# Fitting a minibinder to a DUF4166 protein

The surface that this binder covered combined strands rich in arginine, a greasy patch of phenylalanine, leucine and proline, and loops with exposed backbone. It belonged to a DUF4166 domain-containing protein from unclassified Candidatus Rokubacteria. The 85-residue minibinder met it mainly with its first two helices and the loop between them.

Target sequence: MLSVIGGWHALARRFRSDDDIDGERFRFRSAGIGWGPFPVNYGNVIFATVGRRGLALSVFLPFRFMHPPLVIPWPAVERCEAVRVFWRRQVAVYVTGFRPRRLLFGGALGRAILATWTEARGRA

Starting binder: MSEEEVIEMIDDLEELYDEAINKPDEDVTMENFENLLEFVANFLAGEGPISEKARAKLKELVEKYEKSPDPNKKLIKEVKEKFGL

This is the structural model for those sequences.
């Protein structure tokens, strides 16, 4: 619990934001945040928006009091790549200054993150 | 917990239900909807009485789920009992 919350809070020190960004919205997704070998620390509680500015992350209301909302701008994301973690296809998101920790997202959310970051990198 | 927050939770569950039926994905499944409905029902029951507006929205969601292809009848019964649906 504390190491999982510690990963979110480390991101929040830099990226806490209540800003509403434009983009594709995803509800009730899973995510992995931190060091461990496990692809998921947040089962079915992640809400995300993937947009031109970056990745907005928040959690389902009952858990929100421990998880301030985040907006991670694409310039803060040094790398996105498709990976396999055990049998799961994931997208790994590497935030500058957060290594060796990474964020892991699956499914349509992961695919949207990789595509949108790649487009943003092409514009830069 | 405010009436608006309770309604937000129920609305979020309804959108999950709709997505699980129409656009399933990893994590967007009827099983996950059922687990989250159970969690929310227990959470709200522990918070105390919910408003009539919230109860009506929950009733609508449960009735919608009850008409799905393979509803969990035990879960439906439990939710109806907790909230007088």
């Amino acid at each position: 619990m504390l190491s999982v919350i510690g990963g979110w809070h480390a991101l929040a020190r830099r990226f806490r934001s209540d800003d509403d960004i434009d983009g594709e919205r995803f509800r009730f997704r899973s995510a992995g945040i931190g060091w461990g070998p496990f692809p998921v620390n947040y089962g079915n509680v992640i809400f995300a928006t993937v947009g031109r500015r970056g990745l907005a992350l928040s959690v389902f209301l009952p858990f929100r009091f421990m998880h301030p909302p985040l907006v991670i701008p694409w310039p803060a994301v040094e790398r996105c790549e498709a990976v396999r973690v055990f049998w799961r296809r994931q997208v790994a998101v590497y935030v500058t200054g957060f290594r060796p920790r990474r964020l892991l997202f699956g499914g349509a959310l992961g695919r949207a993150i990789l595509a949108t970051w790649t487009e943003a990198r092409g514009r830069a | 917990m405010s009436e608006e927050e309770v309604i937000e939770m129920i609305d979020d569950l309804e959108e999950l239900y709709d997505e699980a039926i129409n656009k399933p994905d990893e994590d967007v499944t009827m099983e996950n909807f059922e687990n989250l409905l159970e969690f929310v029902a227990n959470f709200l029951a522990g918070e105390g009485p919910i408003s009539e507006k919230a109860r009506a929205k929950l009733k609508e969601l449960v009735e919608k789920y009850e008409k799905s292809p393979d509803p969990n009848k035990k879960l439906i019964k439990e939710v109806k009992e907790k909230f007088g649906l």

All structures and effects on binding here were a model's predictions, not measurements. Each step applied one or two swaps to the template, the best design up to that point, and was judged against it.

## Step 1: E26W/N32L

The binder's loop residue Glu26 formed a salt bridge with target Arg88 and a hydrogen bond to the backbone of target Gly107. In helix 2, Asn32 rested against target Asn44. When E26W/N32L was examined, predicted binding was diminished, and the template stayed.

The model could not place this variant reliably. Tryptophan cannot replace a carboxylate's charge, and leucine has no polar group to offer an asparagine, so either swap may have been responsible.

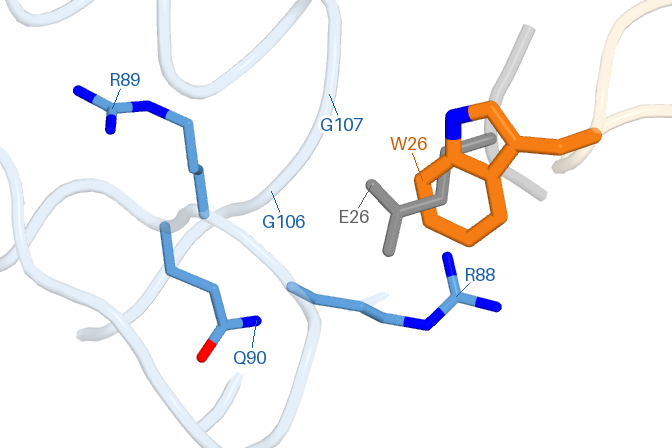
E26W near target Arg88, Gln90 and Gly107, with the old side chain in gray, the new one in orange and target residues in blue. In every panel, a dashed line is a polar contact in that particular model; the description keeps to bonds found in a majority of the models.

## Step 2: D18N/A20V

Neither Asp18 nor Ala20, both in the binder's helix 1, had a lasting contact with the target. The model suggested that D18N/A20V left affinity higher than before, and both swaps entered the template.

The new residues also stayed clear of the target, while binder Val28 lost its contact with target Arg29. The contacts did not explain the gain, though an effect within the binder was possible.

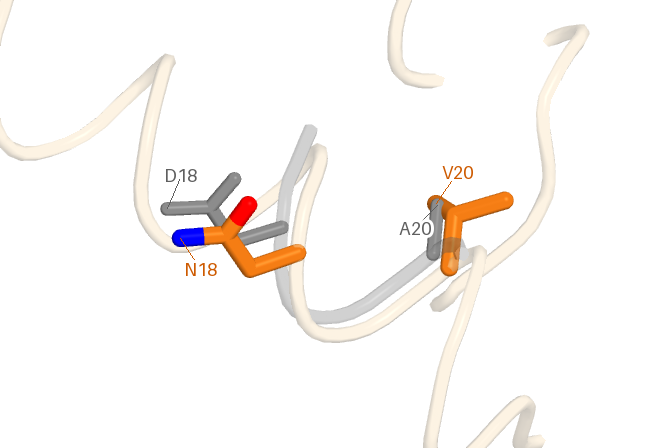
D18N and A20V, with no target residue close enough to be drawn.

## Step 3: D12Y/E26Y

Asp12, in binder helix 1, formed a salt bridge with target Arg27 and lay against target Phe28 and Phe47. Binder Glu26 engaged target Arg88 and Gly107. From what the model said, D12Y/E26Y likely diminished binding greatly, and it was dropped.

No trustworthy arrangement of the complex emerged. Two acids that paired with arginines had become bulky neutral rings, so lost charge pairing and crowding were both plausible causes.

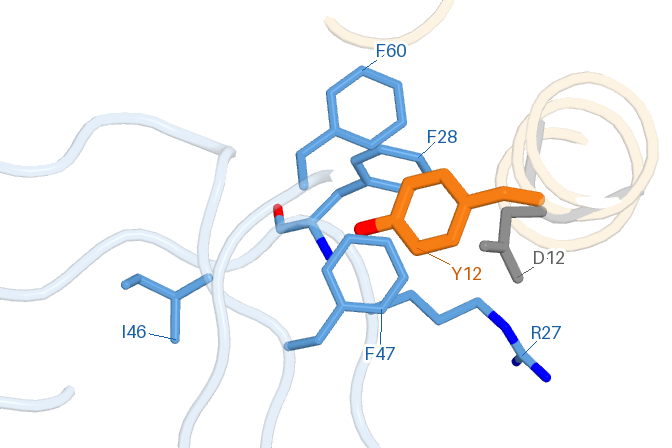
D12Y laid onto the earlier design's pose, near target Arg27, Phe28, Phe47 and Phe60.

## Step 4: E5A/E19H

Along binder helix 1, Glu5 leaned on target Leu61, and Glu19 made a salt bridge with target Arg29. Under E5A/E19H, interaction with the target was predicted to be strongly disfavoured, so the template was kept.

The binder's position again became uncertain. Alanine has little reach, and histidine, being mostly neutral, is a poor substitute for an acid beside arginine. The two effects could not be separated.

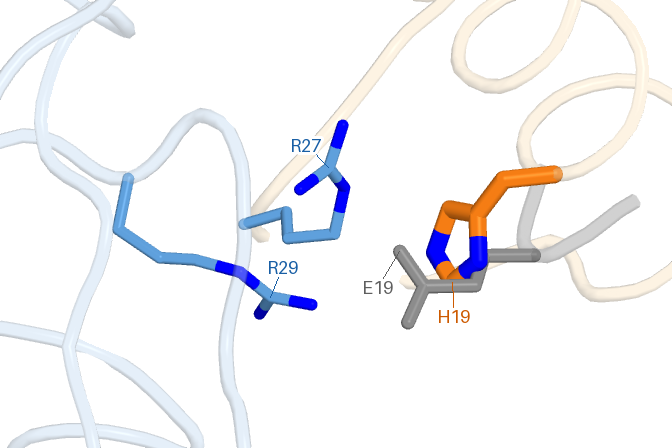
E19H beside target Arg27 and Arg29.

## Step 5: L16F

Leu16, in binder helix 1, sat against target Phe28. What L16F did to predicted binding, relative to the template, was improve it, and the swap was carried forward.

Phe16 kept the same partner, probably offering it a broader, aromatic surface. In the binder's loop, Asp27 gained a backbone hydrogen bond to target Asn44, and Val28 regained its contact with target Arg29. As the only swap, L16F could take the credit.

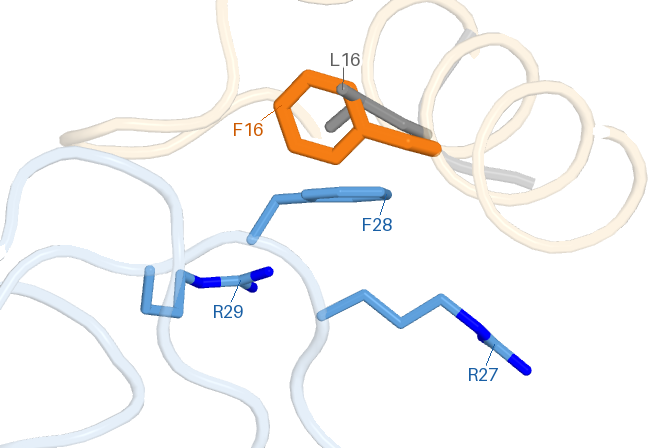
L16F next to target Arg27, Phe28 and Arg29.

## Step 6: F16Q

The binder's new Phe16, lying against target Phe28, was exchanged for glutamine. Modelled binding was diminished by F16Q, and phenylalanine stayed.

Gln16 still reached the target's ring, so contact alone was not enough. A flexible, polar amide probably gains less from burial there than a large hydrophobic side chain does, which also fitted the preference for phenylalanine over leucine.

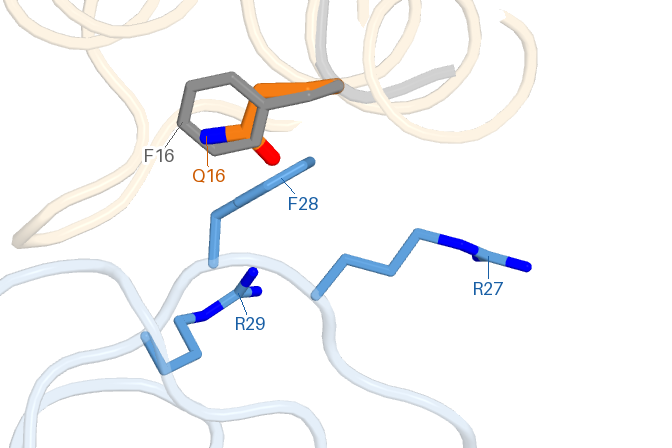
F16Q next to target Arg27, Phe28 and Arg29.

## Step 7: V28L/L36F

The binder's loop residue Val28 touched target Arg29, and Leu36 in helix 2 touched target Phe28. The model suggested that V28L/L36F left affinity far lower than before, and neither swap was kept.

Leu28 now met target Phe28 as well as Arg29, while Phe36 met target Phe60 instead of Phe28. Binder Asp12 traded its close fit against target Arg27 and Phe47 for contact with Phe60. Binder Glu15 gained a salt bridge to target Arg27 and a contact with Phe28, but no longer lay along the arginine. The larger side chains may have pushed the interface out of register, despite the new contacts.

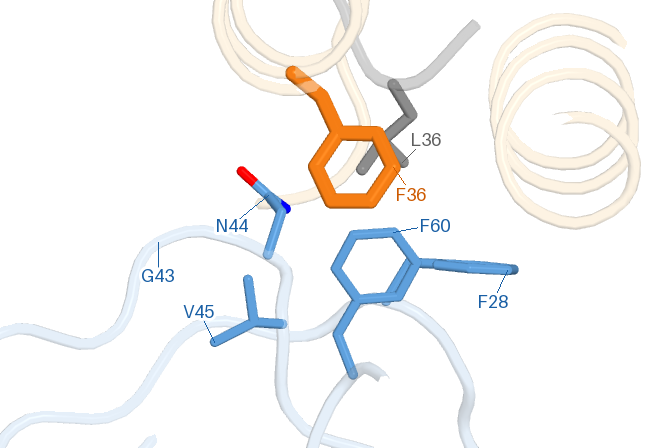
L36F among target Phe28, Asn44 and Phe60.

## Step 8: N32S/V40L

In binder helix 2, Asn32 lay against target Asn44 and hydrogen-bonded to it, while Val40 touched target Phe60. According to the model, N32S/V40L likely enhanced binding, and it became the template.

Ser32 kept the hydrogen bond with a smaller side chain, and Leu40 only grazed target Phe60. Binder Leu36 gained contact with target Asn44, and binder Glu26 a hydrogen bond to target Gln90, although Asp12 no longer pressed against target Arg27. Serine may have let the helix settle more snugly, but neither swap was tested alone.

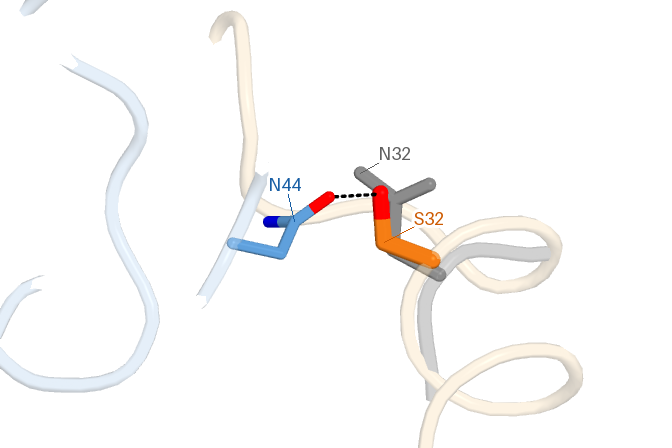
N32S beside target Asn44.

## Step 9: E15I/F43T

Glu15 in binder helix 1 lay along target Arg27, and Phe43 in helix 2 covered target Pro62. Under E15I/F43T, the predicted interaction was about unaffected, so the template stood.

Ile15 still lay along the arginine, suggesting that a charge was not essential here, while Thr43 only brushed the proline. Binder Asp12 and Leu13 drew closer to target Arg27 and Phe28, respectively. Small gains and losses may have cancelled.

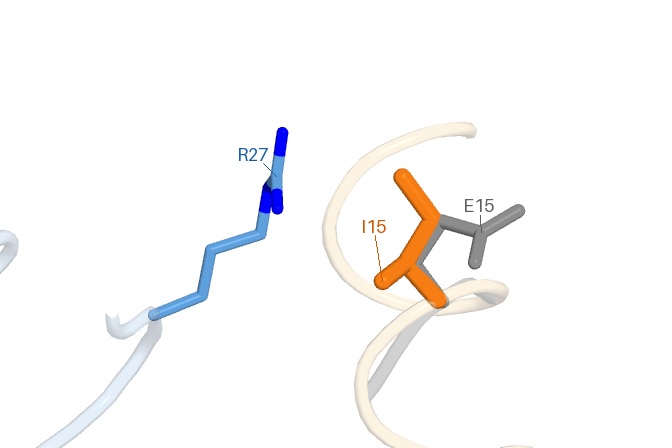
E15I beside target Arg27.

## Step 10: L13A/F43Q

Leu13 in binder helix 1 made only glancing contact with target Phe28, while Phe43 rested on target Pro62. What L13A/F43Q did to computed binding was reduce it, and the pair was discarded.

Ala13 and Gln43 kept much the same contacts. However, binder Glu26 lost its bond to target Gln90, and Leu36 shifted from target Asn44 to Phe60. Since threonine at 43 had been tolerated in step 9, losing the ring was not an obvious explanation. Trimming Leu13 may have loosened the binder's own packing.

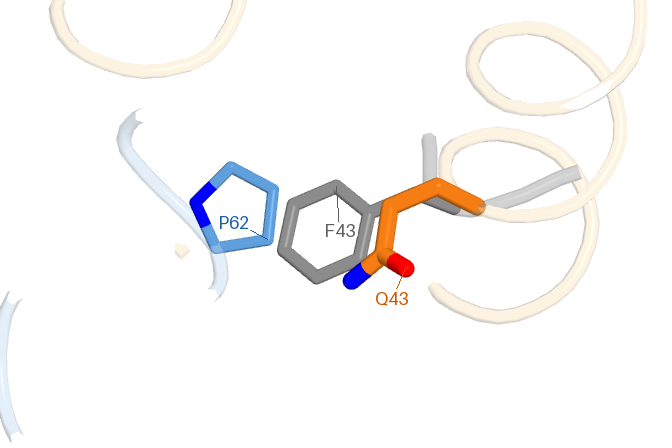
F43Q beside target Pro62.

## Step 11: M9F

Met9, in binder helix 1, spanned target Phe60, Leu61 and Pro62. When M9F was examined, predicted binding was diminished, and methionine was retained.

Phe9 kept target Phe60 and reached Phe28, but gave up Leu61 and Pro62. A flexible methionine could probably follow this uneven patch better than a rigid ring. The swap to phenylalanine that suited position 16 did not transfer here.

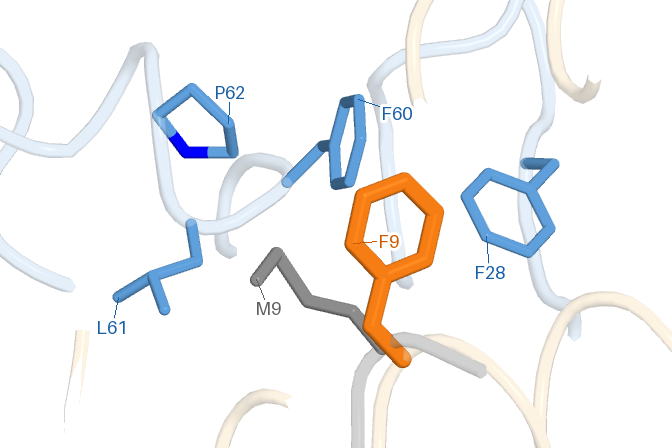
M9F among target Phe28, Phe60, Leu61 and Pro62.

## Step 12: F16Q/D27Y

Binder Phe16 now lay against target Arg27 and Phe28. In the loop, binder Asp27 nestled against target Ser30, hydrogen-bonding to its side chain and backbone, and made a backbone hydrogen bond to target Asn44. The model suggested that F16Q/D27Y left affinity far below the template's, and it was set aside.

No dependable binding geometry was found. F16Q alone had cost less, on an earlier template, so tyrosine probably added to the damage by disrupting the compact hydrogen-bond network.

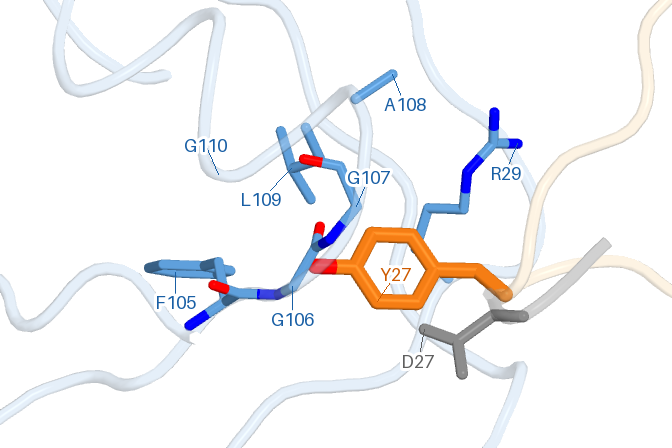
D27Y laid onto the earlier design's pose, near target Arg29, Gly107 and Ala108.

## Step 13: S32N/L36P

In binder helix 2, Ser32 hydrogen-bonded to target Asn44, and Leu36 touched target Phe28 and Asn44. From what the model said, S32N/L36P likely weakened binding severely, so the template was unchanged.

The model could not settle on a placement. Asparagine at 32 had been compatible with earlier templates, making proline the likelier cause. It lacks the backbone NH that a helix needs and could have distorted helix 2.

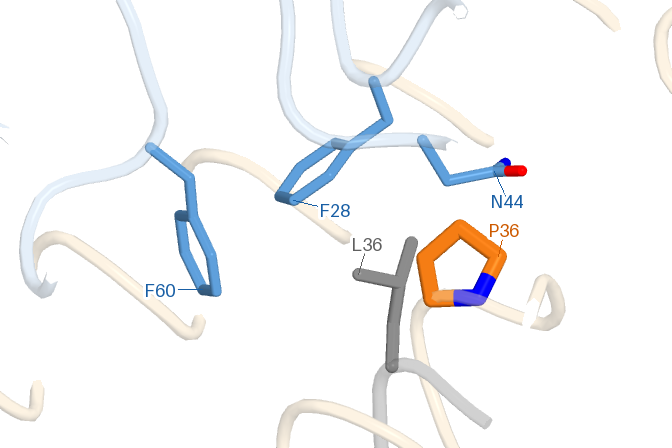
L36P near target Phe28, Asn44 and Phe60.

## Step 14: E26A/L36Q

Binder Glu26 engaged target Arg88, Gln90 and the Gly107 backbone, while Leu36 touched target Phe28 and Asn44. Under E26A/L36Q, the modelled interaction was disfavoured, and the variant was not adopted.

Ala26 merely skimmed target Gly107. Gln36 kept leucine's partners and added a hydrogen bond to the backbone of target Asn44, while binder Asp12 and Leu13 closed in on target Arg27 and Phe28. These gains apparently could not offset losing the glutamate's network, burying a polar amide, or both.

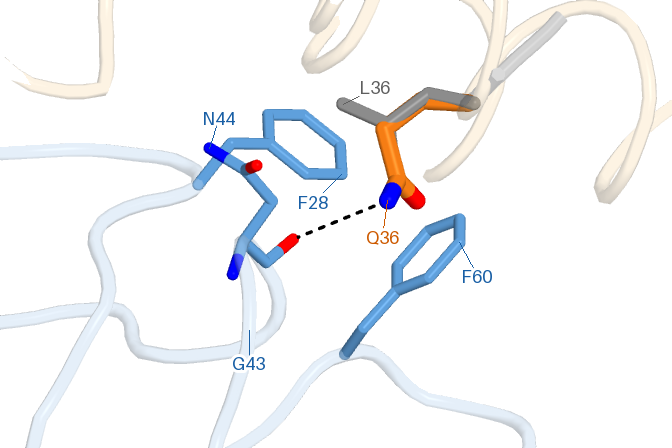
L36Q among target Phe28, Asn44 and Phe60.

## Step 15: E19P/F43Y

Binder Glu19 paired with target Arg29, and binder Phe43 covered target Pro62. What E19P/F43Y did to predicted binding was reduce it, and the template remained.

Tyr43 still covered the proline, but Pro19 scarcely reached the arginine. Binder Glu15 gained a salt bridge to target Arg25, and Asp12 and Leu13 gained contacts, while Asp25, Glu26 and Leu36 lost theirs with target Gly107, Gln90 and Asn44, respectively. The broken salt bridge at 19 and a proline in helix 1 were the likeliest causes.

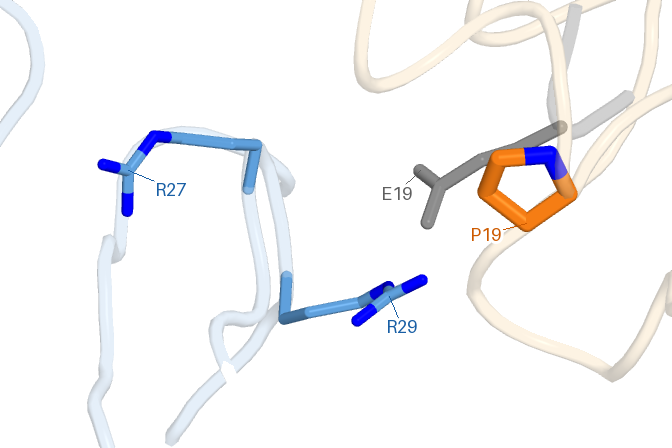
E19P near target Arg27 and Arg29.

## Step 16: E26D/V28I

In the binder's loop, Glu26 reached target Arg88, Gln90 and Gly107, and Val28 touched target Arg29. Computed binding was diminished by E26D/V28I, and neither swap was carried forward.

Ile28 kept its partner, but Asp26 held no stable contact with the target. Binder Leu13 gained target Phe28, while Leu36 lost target Asn44. Aspartate has the same charge as glutamate but is one carbon shorter, so reach probably mattered, although V28I may have contributed.

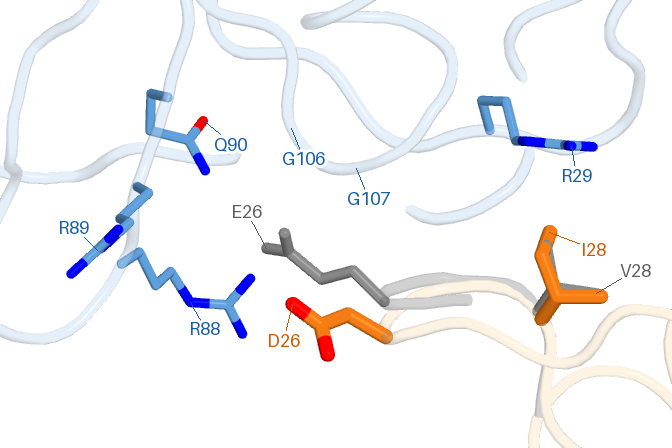
E26D and V28I near target Arg29, Arg88, Gln90 and Gly107.

## The best design and what the target wants

The best design was the template from step 8, carrying L16F/D18N/A20V/N32S/V40L. It was predicted to bind far better than the starting design, with a confidently modelled interface.

Final binder: MSEEEVIEMIDDLEEFYNEVINKPDEDVTMESFENLLEFLANFLAGEGPISEKARAKLKELVEKYEKSPDPNKKLIKEVKEKFGL

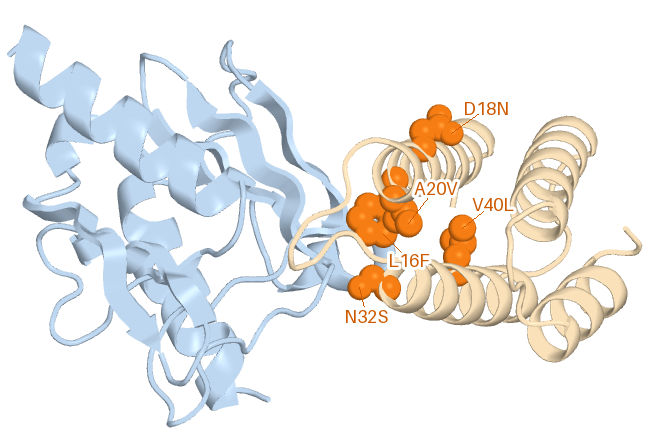
The whole final complex, with the target in pale blue, the binder in pale orange and side chains that differ from the start as orange spheres.

The predictions favoured hydrophobic side chains shaped to each site. Single swaps gave the clearest evidence: an aromatic ring at binder position 16 against target Phe28, and a flexible methionine at 9 across target Phe60, Leu61 and Pro62. Binder Leu36 and Phe39 completed this greasy contact, though position 39 was never varied.

Around it, the predictions favoured keeping the binder's acids: Asp12 for target Arg27, Glu19 for Arg29, Glu26 at full length for Arg88 and Gln90, and Asp27 for Ser30. A small hydrogen-bonding residue at 32 suited target Asn44. All of these preferences came from paired swaps and were less certain. Binder positions 15 and 43 tolerated isoleucine and threonine together.

The predictions argued against bulky rings at binder positions 9, 12, 26, 27 and 36, glutamine at 16, and proline within the contacting helices. Extra contacts were not enough in themselves, since several variants gained some and were still predicted to bind less well.